Changing an antibody's side chains against a response regulator domain

The starting design was an antibody Fv set against a response regulatory domain-containing protein from Bacteroidales. All structures and outcomes here are model predictions, and experiments might show something different.

Target sequence: MPVKSNNISETNKICIADEEPLISELMQYNLEQAGYKVSVYHTTSEAMDSELTNFDLYIIDVMMENKEGFELARYLKQNLETLHTPLIFCSSRNNEDDVINGLDLGADDYILKPFAMKELVARVNSLMRRRRITLNKSIG

Starting heavy-chain and light-chain sequences: VH: EVQLVESGGGLVQPGGSLRLSCAASGFDFGSSIMHWVRQAPGKGLEWVAATLAASKKATYADSVKGRFTISADTSKNTAYLQMNSLRAEDTAVYYCARNLYDVGWYFGYWGQGTLVTVSS VL: DIQMTQSPSSLSASVGDRVTITCRASQSVYSSLAWYQQKPGKAPKLLIYSASSLQSGVPSRFSGSRSGTDFTLTISSLQPEDFATYYCQQFYSTPTFGQGTKVEIK

Predicted complex (target, then binder):
């Protein structure tokens, strides 16, 4: 009798919210090469019009649309369907207070520009691995 | 070791066209963002354009939009700047540049530059 | 675009002097600022990134600091090889450079 399971490939959908088209394409390219399925939104309206509950990880540029990236993150952390989904901020806001405030909002990581794509991919891999473990325990 | 070598500069009349090349080596060109930065004689630096070498996406300074096209050929590890409708204010040394990190547009690597002179 | 205003446009100094160059951004760029050194006929050389981080191979007499939208490059004890033009550049958005500061021998 075949066993049906949610395998590791089912926890692989990433949402990128970043208004800079060339940087968001670079992120998408590298994450897709790492085996993820990536959707890119250049405004918070586009992201909010999507099926946000369908993602396994969010990457949000804090400074998108005059600092509305924090508001998108707050929206996600206020909803029962999305509040446990891993969230990474990418930001040029490298003040210690801004990093602490982002993590206090509930972000799982805060990546400061400048950064290498290998660093971003490694942090995504780490959070996705933890999410798979958490989801498996919740099912079982 | 990273190397960037520009070529294709020269003297051209206003309204003319010129194509610059940047031969690159020592890094993964296909996954890199390549930049052009120019400097008019005796003046400061101006960023001109960027492209992700493996894609057709590019971004441009307002001063060159619609006249310049940045591109790349990953099989030749070469970036290009096609300059059309040239003006006297386009006279500059044109540098090919690469950012130090993938995200964060400050330039750790520069070529030696190629001079473009736009003059009647 | 974000305008970067450097001062002074030029200065004269002697070997051993402390030299300070300032750069003001027209809006907050946080710490997304780099400093370059350029000698005549050469490409710029990166000195400082992220406002205060010293690039590998750059002498420790160079330092950078930030106070709000004001940025400072300091050379603690000027050496003969430091006579050059210095540029700031923001990378918070589309890159823009200051107009340069020429450091000349007195």
């Amino acid at each position: 009798m075949p066993v049906k399971s949610n395998n590791i490939s089912e926890t692989n959908k990433i949402c990128i919210a970043d208004e800079e088209p060339l940087i968001s394409e670079l992120m998408q390219y590298n994450l897709e090469q790492a085996g993820y399925k990536v959707s890119v939104y250049h405004t918070t309206s586009e992201a909010m019009d999507s099926e946000l509950t369908n993602f396994d990880l969010y990457i949000i540029d804090v400074m998108m649309e005059n600092k509305e990236g924090f508001e998108l993150a707050r929206y996600l952390k206020q909803n029962l369907e999305t509040l446990h989904t891993p969230l990474i901020f990418c930001s040029s806001r490298n003040n210690e207070d801004d990093v602490i405030n982002g993590l206090d909002l509930g972000a799982d990581d805060y990546i400061l520009k400048p950064f290498a794509m290998k660093e971003l991919v490694a942090r995504v891999n780490s959070l996705m691995r933890r999410r798979r473990i958490t989801l498996n325990k919740s099912i079982g | 070791e990273v190397q960037l070598v520009e070529s294709g500069g020269g003297l051209v009349q206003p309204g003319g066209s010129l194509r610059l090349s940047c031969a690159a080596s020592g890094f993964d060109f296909g996954s890199s963002i390549m930049h052009w930065v120019r400097q008019a004689p005796g003046k400061g630096l101006e960023w001109v354009a960027a492209t992700l070498a493996a894609s057709k996406k590019a971004t441009y300074a307002d001063s060159v939009k619609g006249r310049f096209t940045i591109s790349a050929d990953t099989s030749k590890n070469t970036a290009y700047l096609q300059m059309n409708s040239l003006r006297a204010e386009d006279t500059a040394v044109y540098y090919c540049a690469r950012n130090l990190y993938d995200v964060g547009w400050y330039f750790g690597y520069w070529g030696q530059g190629t001079l473009v002179t736009v003059s009647s | 675009d974000i305008q970067m205003t450097q001062s002074p446009s030029s200065l004269s100094a002697s070997v051993g002097d402390r030299v300070t160059i300032t750069c003001r951004a027209s809006q907050s760029v946080y710490s997304s600022l780099a400093w370059y050194q350029q000698k005549p006929g050469k490409a710029p050389k990166l000195l400082i990134y992220s406002a205060s981080s010293l690039q590998s191979g750059v002498p420790s007499r160079f330092s950078g600091s930030r106070s709000g939208t004001d940025f400072t490059l300091t050379i603690s004890s000027l050496q003969p090889e430091d006579f050059a033009t210095y540029y700031c550049q923001q990378f918070y958005s589309t890159p823009t450079f200051g107009q340069g500061t020429k450091v000349e021998i007195k």

Numbering runs sequentially along each chain, and residues without a chain label belong to the target. Heavy-chain CDR-H3 lay between the helix carrying L22 and I23 and the stretch from K113 to M117, with heavy-chain D102 and V103 hydrogen bonding backbone to backbone with F115. CDR-H2 rested against E25 and L26, while the light chain reached M63 and S92 to N94.

Trial 1 combined heavy-chain S31->I with light-chain S50->F. The first serine had grazed L26 and Y29, and the second P114. With these replacements, the complex was predicted to be far less stable than the starting one. No reliable pose emerged, so it was unclear whether either site lacked room for a larger, nonpolar group.

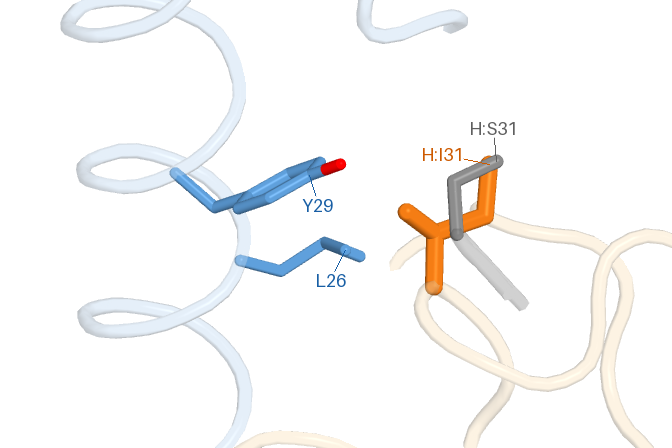
Heavy-chain S31->I near L26 and Y29, with the old side chain gray, the new one orange and target residues blue. These views use one predicted model apiece and draw its polar contacts as dashes; a bond that most other predictions lack is treated as absent in the text.

Trial 2 made heavy-chain L52->F and D102->R. The leucine had packed against E25 and L26, while the aspartate had touched A116 and bonded to the backbone of F115 and M117. This variant was expected to bind far less tightly, and its placement was uncertain. Arginine may have been unable to accept a hydrogen bond from the M117 backbone as aspartate could, though the bulkier phenylalanine was also a suspect.

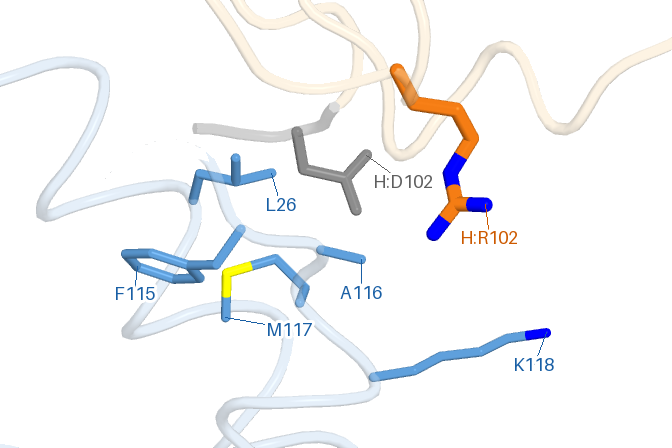
Heavy-chain D102->R, overlaid on the earlier pose, with F115, A116, M117 and K118.

Trial 3 paired heavy-chain A58->T, at a site with no steady contact, with light-chain Y92->S, which removed a ring lying against S92. Predicted binding appeared unaffected. The threonine only brushed L22 and the serine E20, but light-chain S32 gained a hydrogen bond to S92, perhaps helping to offset the lost ring. The starting design remained the current lead.

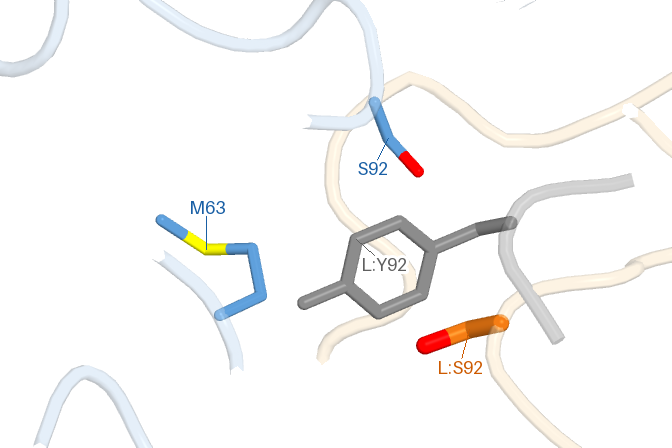
Light-chain Y92->S beside M63 and S92.

Trial 4 introduced heavy-chain S31->N and light-chain F91->W. The serine had skimmed L26 and Y29, and the phenylalanine P114. The predicted result was an improvement, and this variant became the current lead. The asparagine packed against Y29 and hydrogen bonded to N30, while the tryptophan covered K113 and P114. Both seemed to close gaps, one with an amide suited to a polar neighbour and the other with a broader ring, so neither could take sole credit.

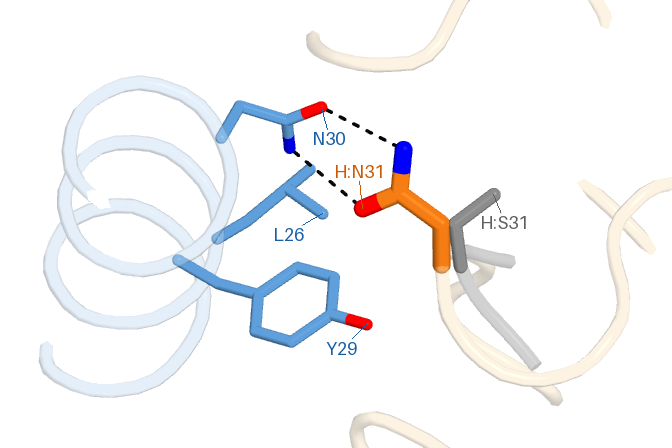
Heavy-chain S31->N with L26, Y29 and N30.

Trial 5 tested heavy-chain L52->V and light-chain Y30->H. The leucine had rested on E25 and L26, and the tyrosine on R93. The modelled complex was less stable than the current lead's. The valine touched L22 and E25 but missed L26, and the histidine met M63 and bonded to N94. Light-chain W91 also slipped off P114, suggesting that the smaller side chains let the binder shift.

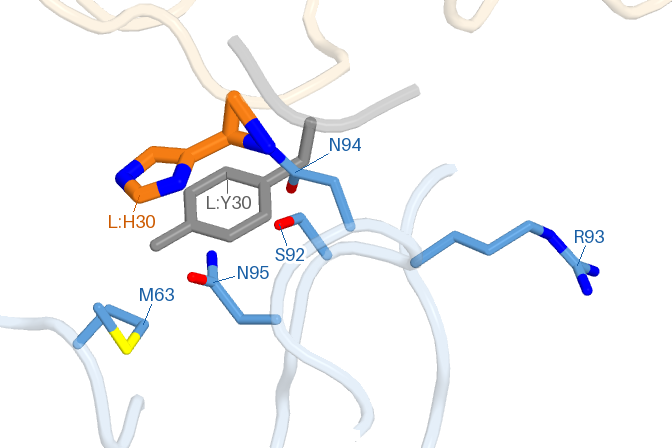
Light-chain Y30->H near M63, R93 and N94.

Trial 6 made heavy-chain L52->K and V103->G. The leucine had contacted E25 and L26, and the valine had nestled among I23, K113 and F115 while bonding to the F115 backbone. The variant was predicted to bind far less tightly than the current lead, with no dependable pose. Glycine probably emptied a nonpolar niche and loosened the loop, and lysine may have suited L26 poorly despite the acidic E25 nearby.

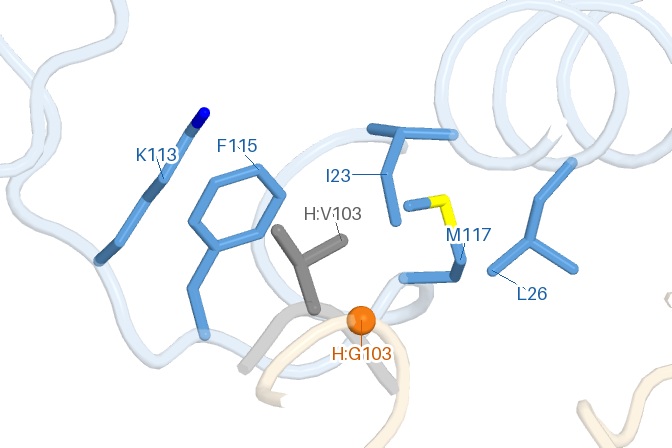
Heavy-chain V103->G, overlaid on the earlier pose, among I23, K113 and F115.

Trial 7 combined heavy-chain G104->R with light-chain Y30->F. The glycine had lain just within reach of P114, and the tyrosine against R93. Computed binding appeared greatly diminished, and the binder could not be placed with confidence. Crowding by a long, charged side chain in mid-loop seemed likelier than harm from a missing hydroxyl, but the two were not separated.

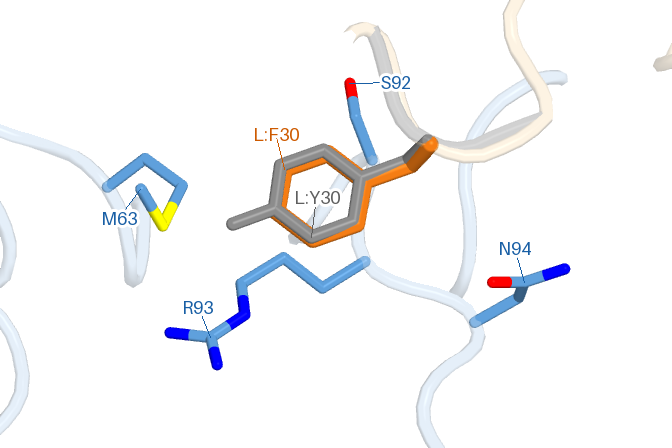
Light-chain Y30->F, overlaid on the earlier pose, near M63, R93 and N94.

Trial 8 introduced heavy-chain W105->I and light-chain S31->N. The tryptophan had covered E20, L22 and I23, and the serine had bonded to N94. The prediction was a setback. The asparagine packed on R93 and bonded to its backbone, but the isoleucine found no lasting contact, presumably being too short to span the gap the ring had filled.

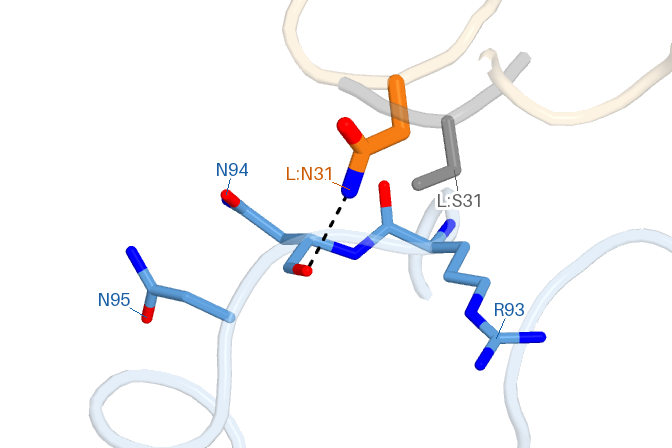
Light-chain S31->N beside R93, N94 and N95.

Trial 9 paired heavy-chain Y101->G with light-chain Y30->H. These tyrosines had rested on P114 and F115, and on R93, respectively. The complex was expected to be far less stable. The histidine reached M63 and K67, the glycine hardly met P114 or F115, and packing elsewhere on Y29, L26 and P114 was lost. The same histidine had accompanied a smaller loss in trial 5, which pointed, without proof, to the missing heavy-chain ring.

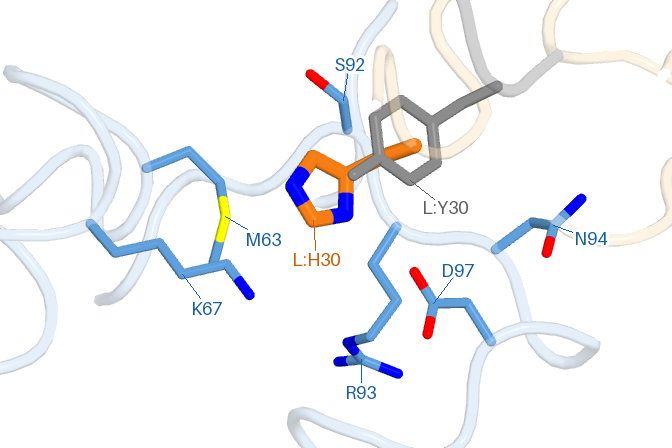
Light-chain Y30->H with M63, K67 and R93.

Trial 10 made heavy-chain G104->S, where the glycine had grazed P114, and light-chain S31->T, where the serine had bonded to N94. The variant was predicted to bind about as tightly as the current lead, which was kept. The new serine packed on P114, and the threonine held the N94 bond while adding packing. These gains may have been cancelled by losses, including the backbone bond from heavy-chain D102 to F115.

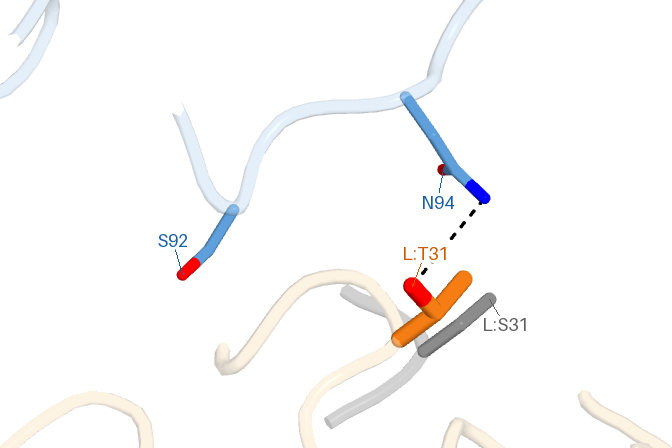
Light-chain S31->T near S92 and N94.

Trial 11 tested heavy-chain K57->H and W105->L. The lysine had lain against E25, and the tryptophan across E20, L22 and I23. Modelled binding appeared diminished. The histidine bonded to E25 and touched P21 and L22, while the leucine kept E20 and I23 but not L22. Heavy-chain D102 lost its backbone bond to F115, so the smaller leucine may have supported CDR-H3 less well.

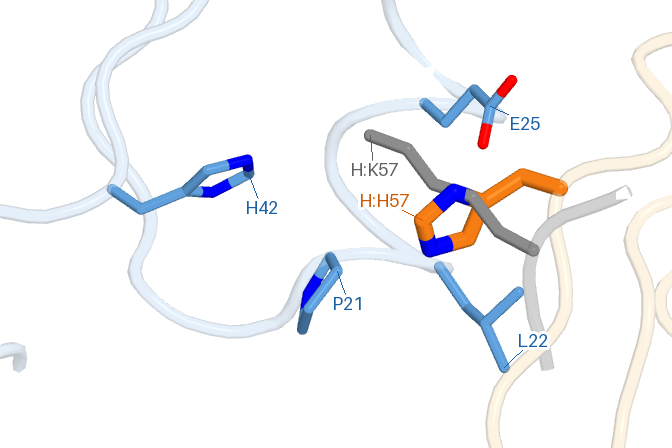
Heavy-chain K57->H with P21, L22 and E25.

Trial 12 introduced light-chain S32->D and S52->E. The first serine had only brushed S92, and the second had no regular contact. The pair was a predicted improvement and became the current lead. The aspartate hydrogen bonded to S92, light-chain Y30 bonded to K67, and light-chain S31 packed on R93. The glutamate stayed out of contact, although both acids may have complemented a region bearing the basic K67 and R93.

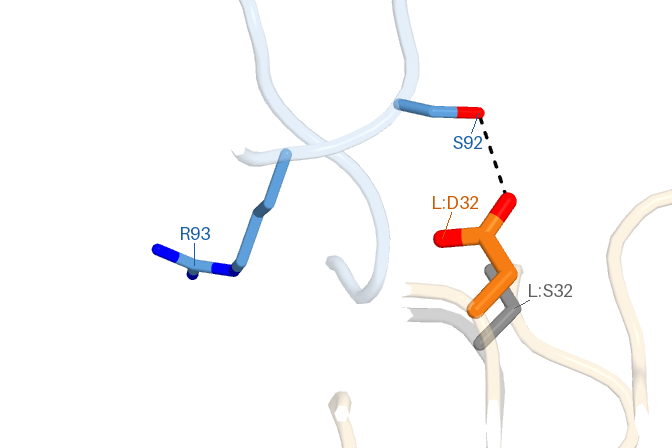
Light-chain S32->D beside S92 and R93.

Trial 13 made heavy-chain Y101->L and W105->Y. The old tyrosine had packed on P114 and F115, and the tryptophan on E20, L22 and I23. The computed complex was about as stable as before, so neither replacement was kept. The leucine preserved both contacts, suggesting that nonpolar bulk could serve there without a ring. The new tyrosine gave up L22 but retained E20 and I23 and hydrogen bonded to E20.

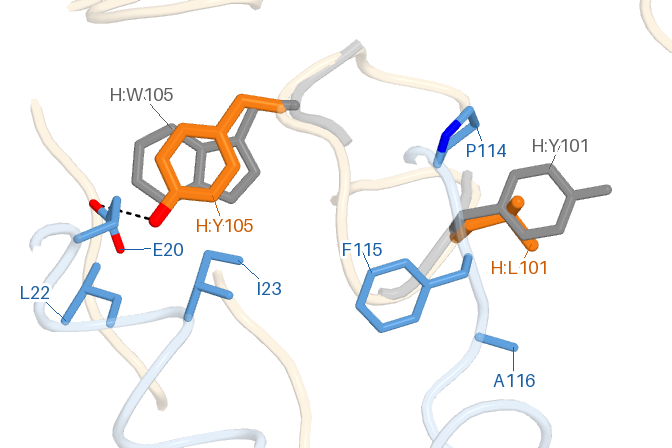
Heavy-chain W105->Y and Y101->L with E20, I23, P114 and F115.

Trial 14 combined heavy-chain A58->S and W105->P. The alanine had skimmed L22, and the tryptophan had spanned E20, L22 and I23. The variant was expected to bind less tightly than the current lead. The serine stayed marginal and the proline made no steady contact, probably lacking the reach and perhaps also constraining the loop.

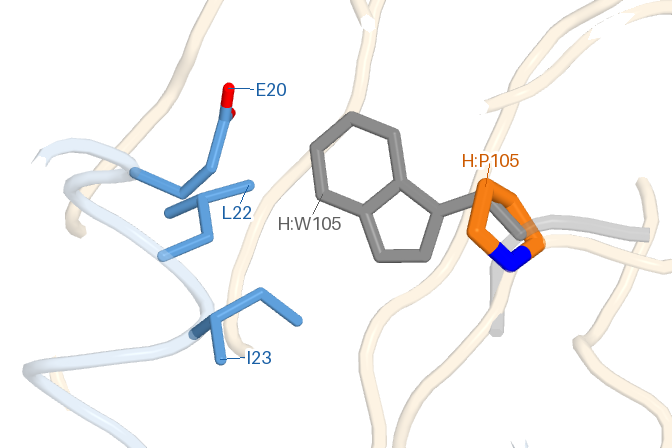
Heavy-chain W105->P near E20, L22 and I23.

Trial 15 tested heavy-chain D102->N and W105->F. The aspartate had touched L26, A116 and M117 and bonded to the F115 and M117 backbone, while the tryptophan had covered E20, L22 and I23. Predicted binding appeared diminished. The phenylalanine kept the tryptophan's contacts, but the asparagine retained only packing on M117. The lost hydrogen bonds were the likelier cause, as a neutral amide is a weaker acceptor than a carboxylate.

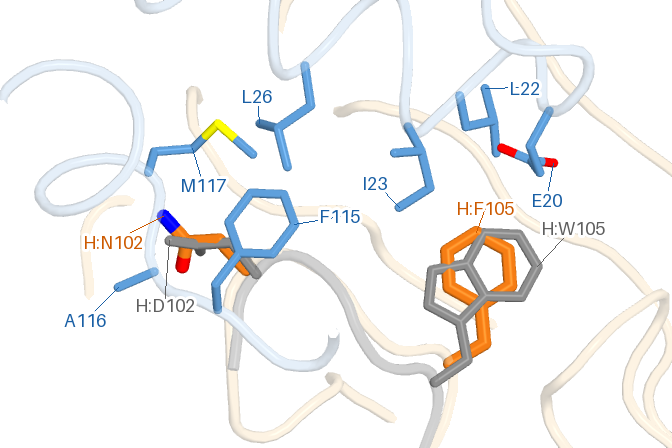
Heavy-chain D102->N and W105->F with E20, I23, F115 and M117.

Trial 16 paired heavy-chain W105->Y with light-chain P95->I. The tryptophan had lain on E20, L22 and I23, and the proline had no consistent contact. The prediction was an improvement, making this the current lead. The tyrosine again bonded to E20 and packed on E20 and I23, and heavy-chain I33, A54 and K57 gained packing along the helix. The isoleucine stayed clear of the target. Since the same tyrosine appeared in the neutral trial 13, either heavy-chain L101 had offset it there or the isoleucine helped indirectly here.

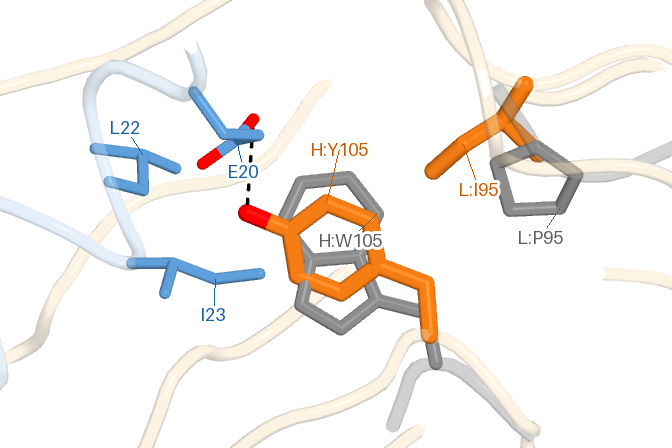
Heavy-chain W105->Y and light-chain P95->I, with E20, L22 and I23 drawn.

Trial 17 made heavy-chain T51->Q and Y105->N. The threonine had grazed L22, and the tyrosine had bonded to E20 and packed on E20 and I23. The complex was predicted to be less stable. The glutamine remained marginal and the asparagine lost steady contact, suggesting that a polar group needed the ring's length to reach E20.

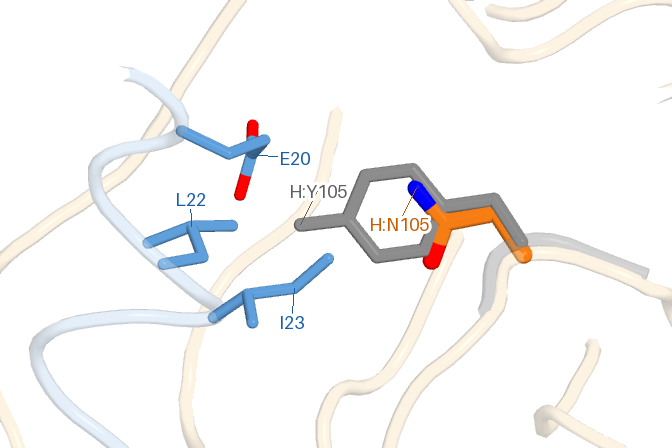
Heavy-chain Y105->N near E20, L22 and I23.

The best design overall came from trial 16 and was predicted to bind far better than the start, with a confidently modelled interface. It carried heavy-chain S31->N and W105->Y, and light-chain S32->D, S52->E, F91->W and P95->I.

Final sequences: VH: EVQLVESGGGLVQPGGSLRLSCAASGFDFGNSIMHWVRQAPGKGLEWVAATLAASKKATYADSVKGRFTISADTSKNTAYLQMNSLRAEDTAVYYCARNLYDVGYYFGYWGQGTLVTVSS VL: DIQMTQSPSSLSASVGDRVTITCRASQSVYSDLAWYQQKPGKAPKLLIYSAESLQSGVPSRFSGSRSGTDFTLTISSLQPEDFATYYCQQWYSTITFGQGTKVEIK

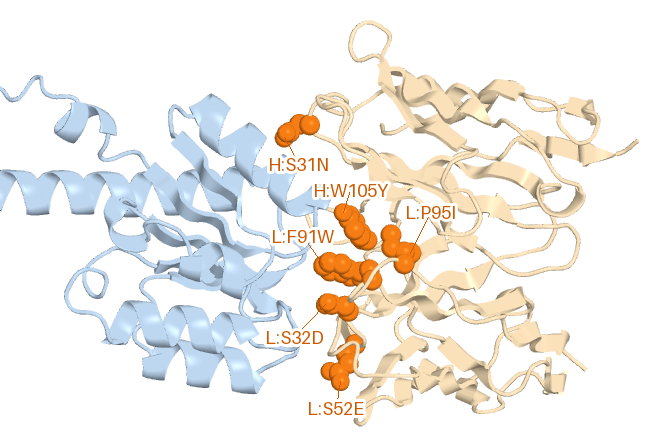
The final complex, with the target pale blue, the binder pale orange and changed side chains as orange spheres.

The predictions favored a binder anchored by CDR-H3, with tyrosine or leucine at heavy-chain 101 over P114 and F115, aspartate at 102 for the M117 backbone, valine at 103 among I23, K113 and F115, and a small residue at 104. Heavy-chain 105 did best with a large ring, notably tyrosine bonding to E20. Around this core, they favored heavy-chain L52 against E25 and L26, heavy-chain N31 for N30, light-chain W91 against K113, light-chain D32 for S92, and light-chain Y30 near M63 and K67.

Because replacements came in pairs, each preference remains an inference. The predictions argued against glycine at heavy-chain 101 or 103, arginine at 102 or 104, giving up the acid at 102, and nonaromatic residues at 105.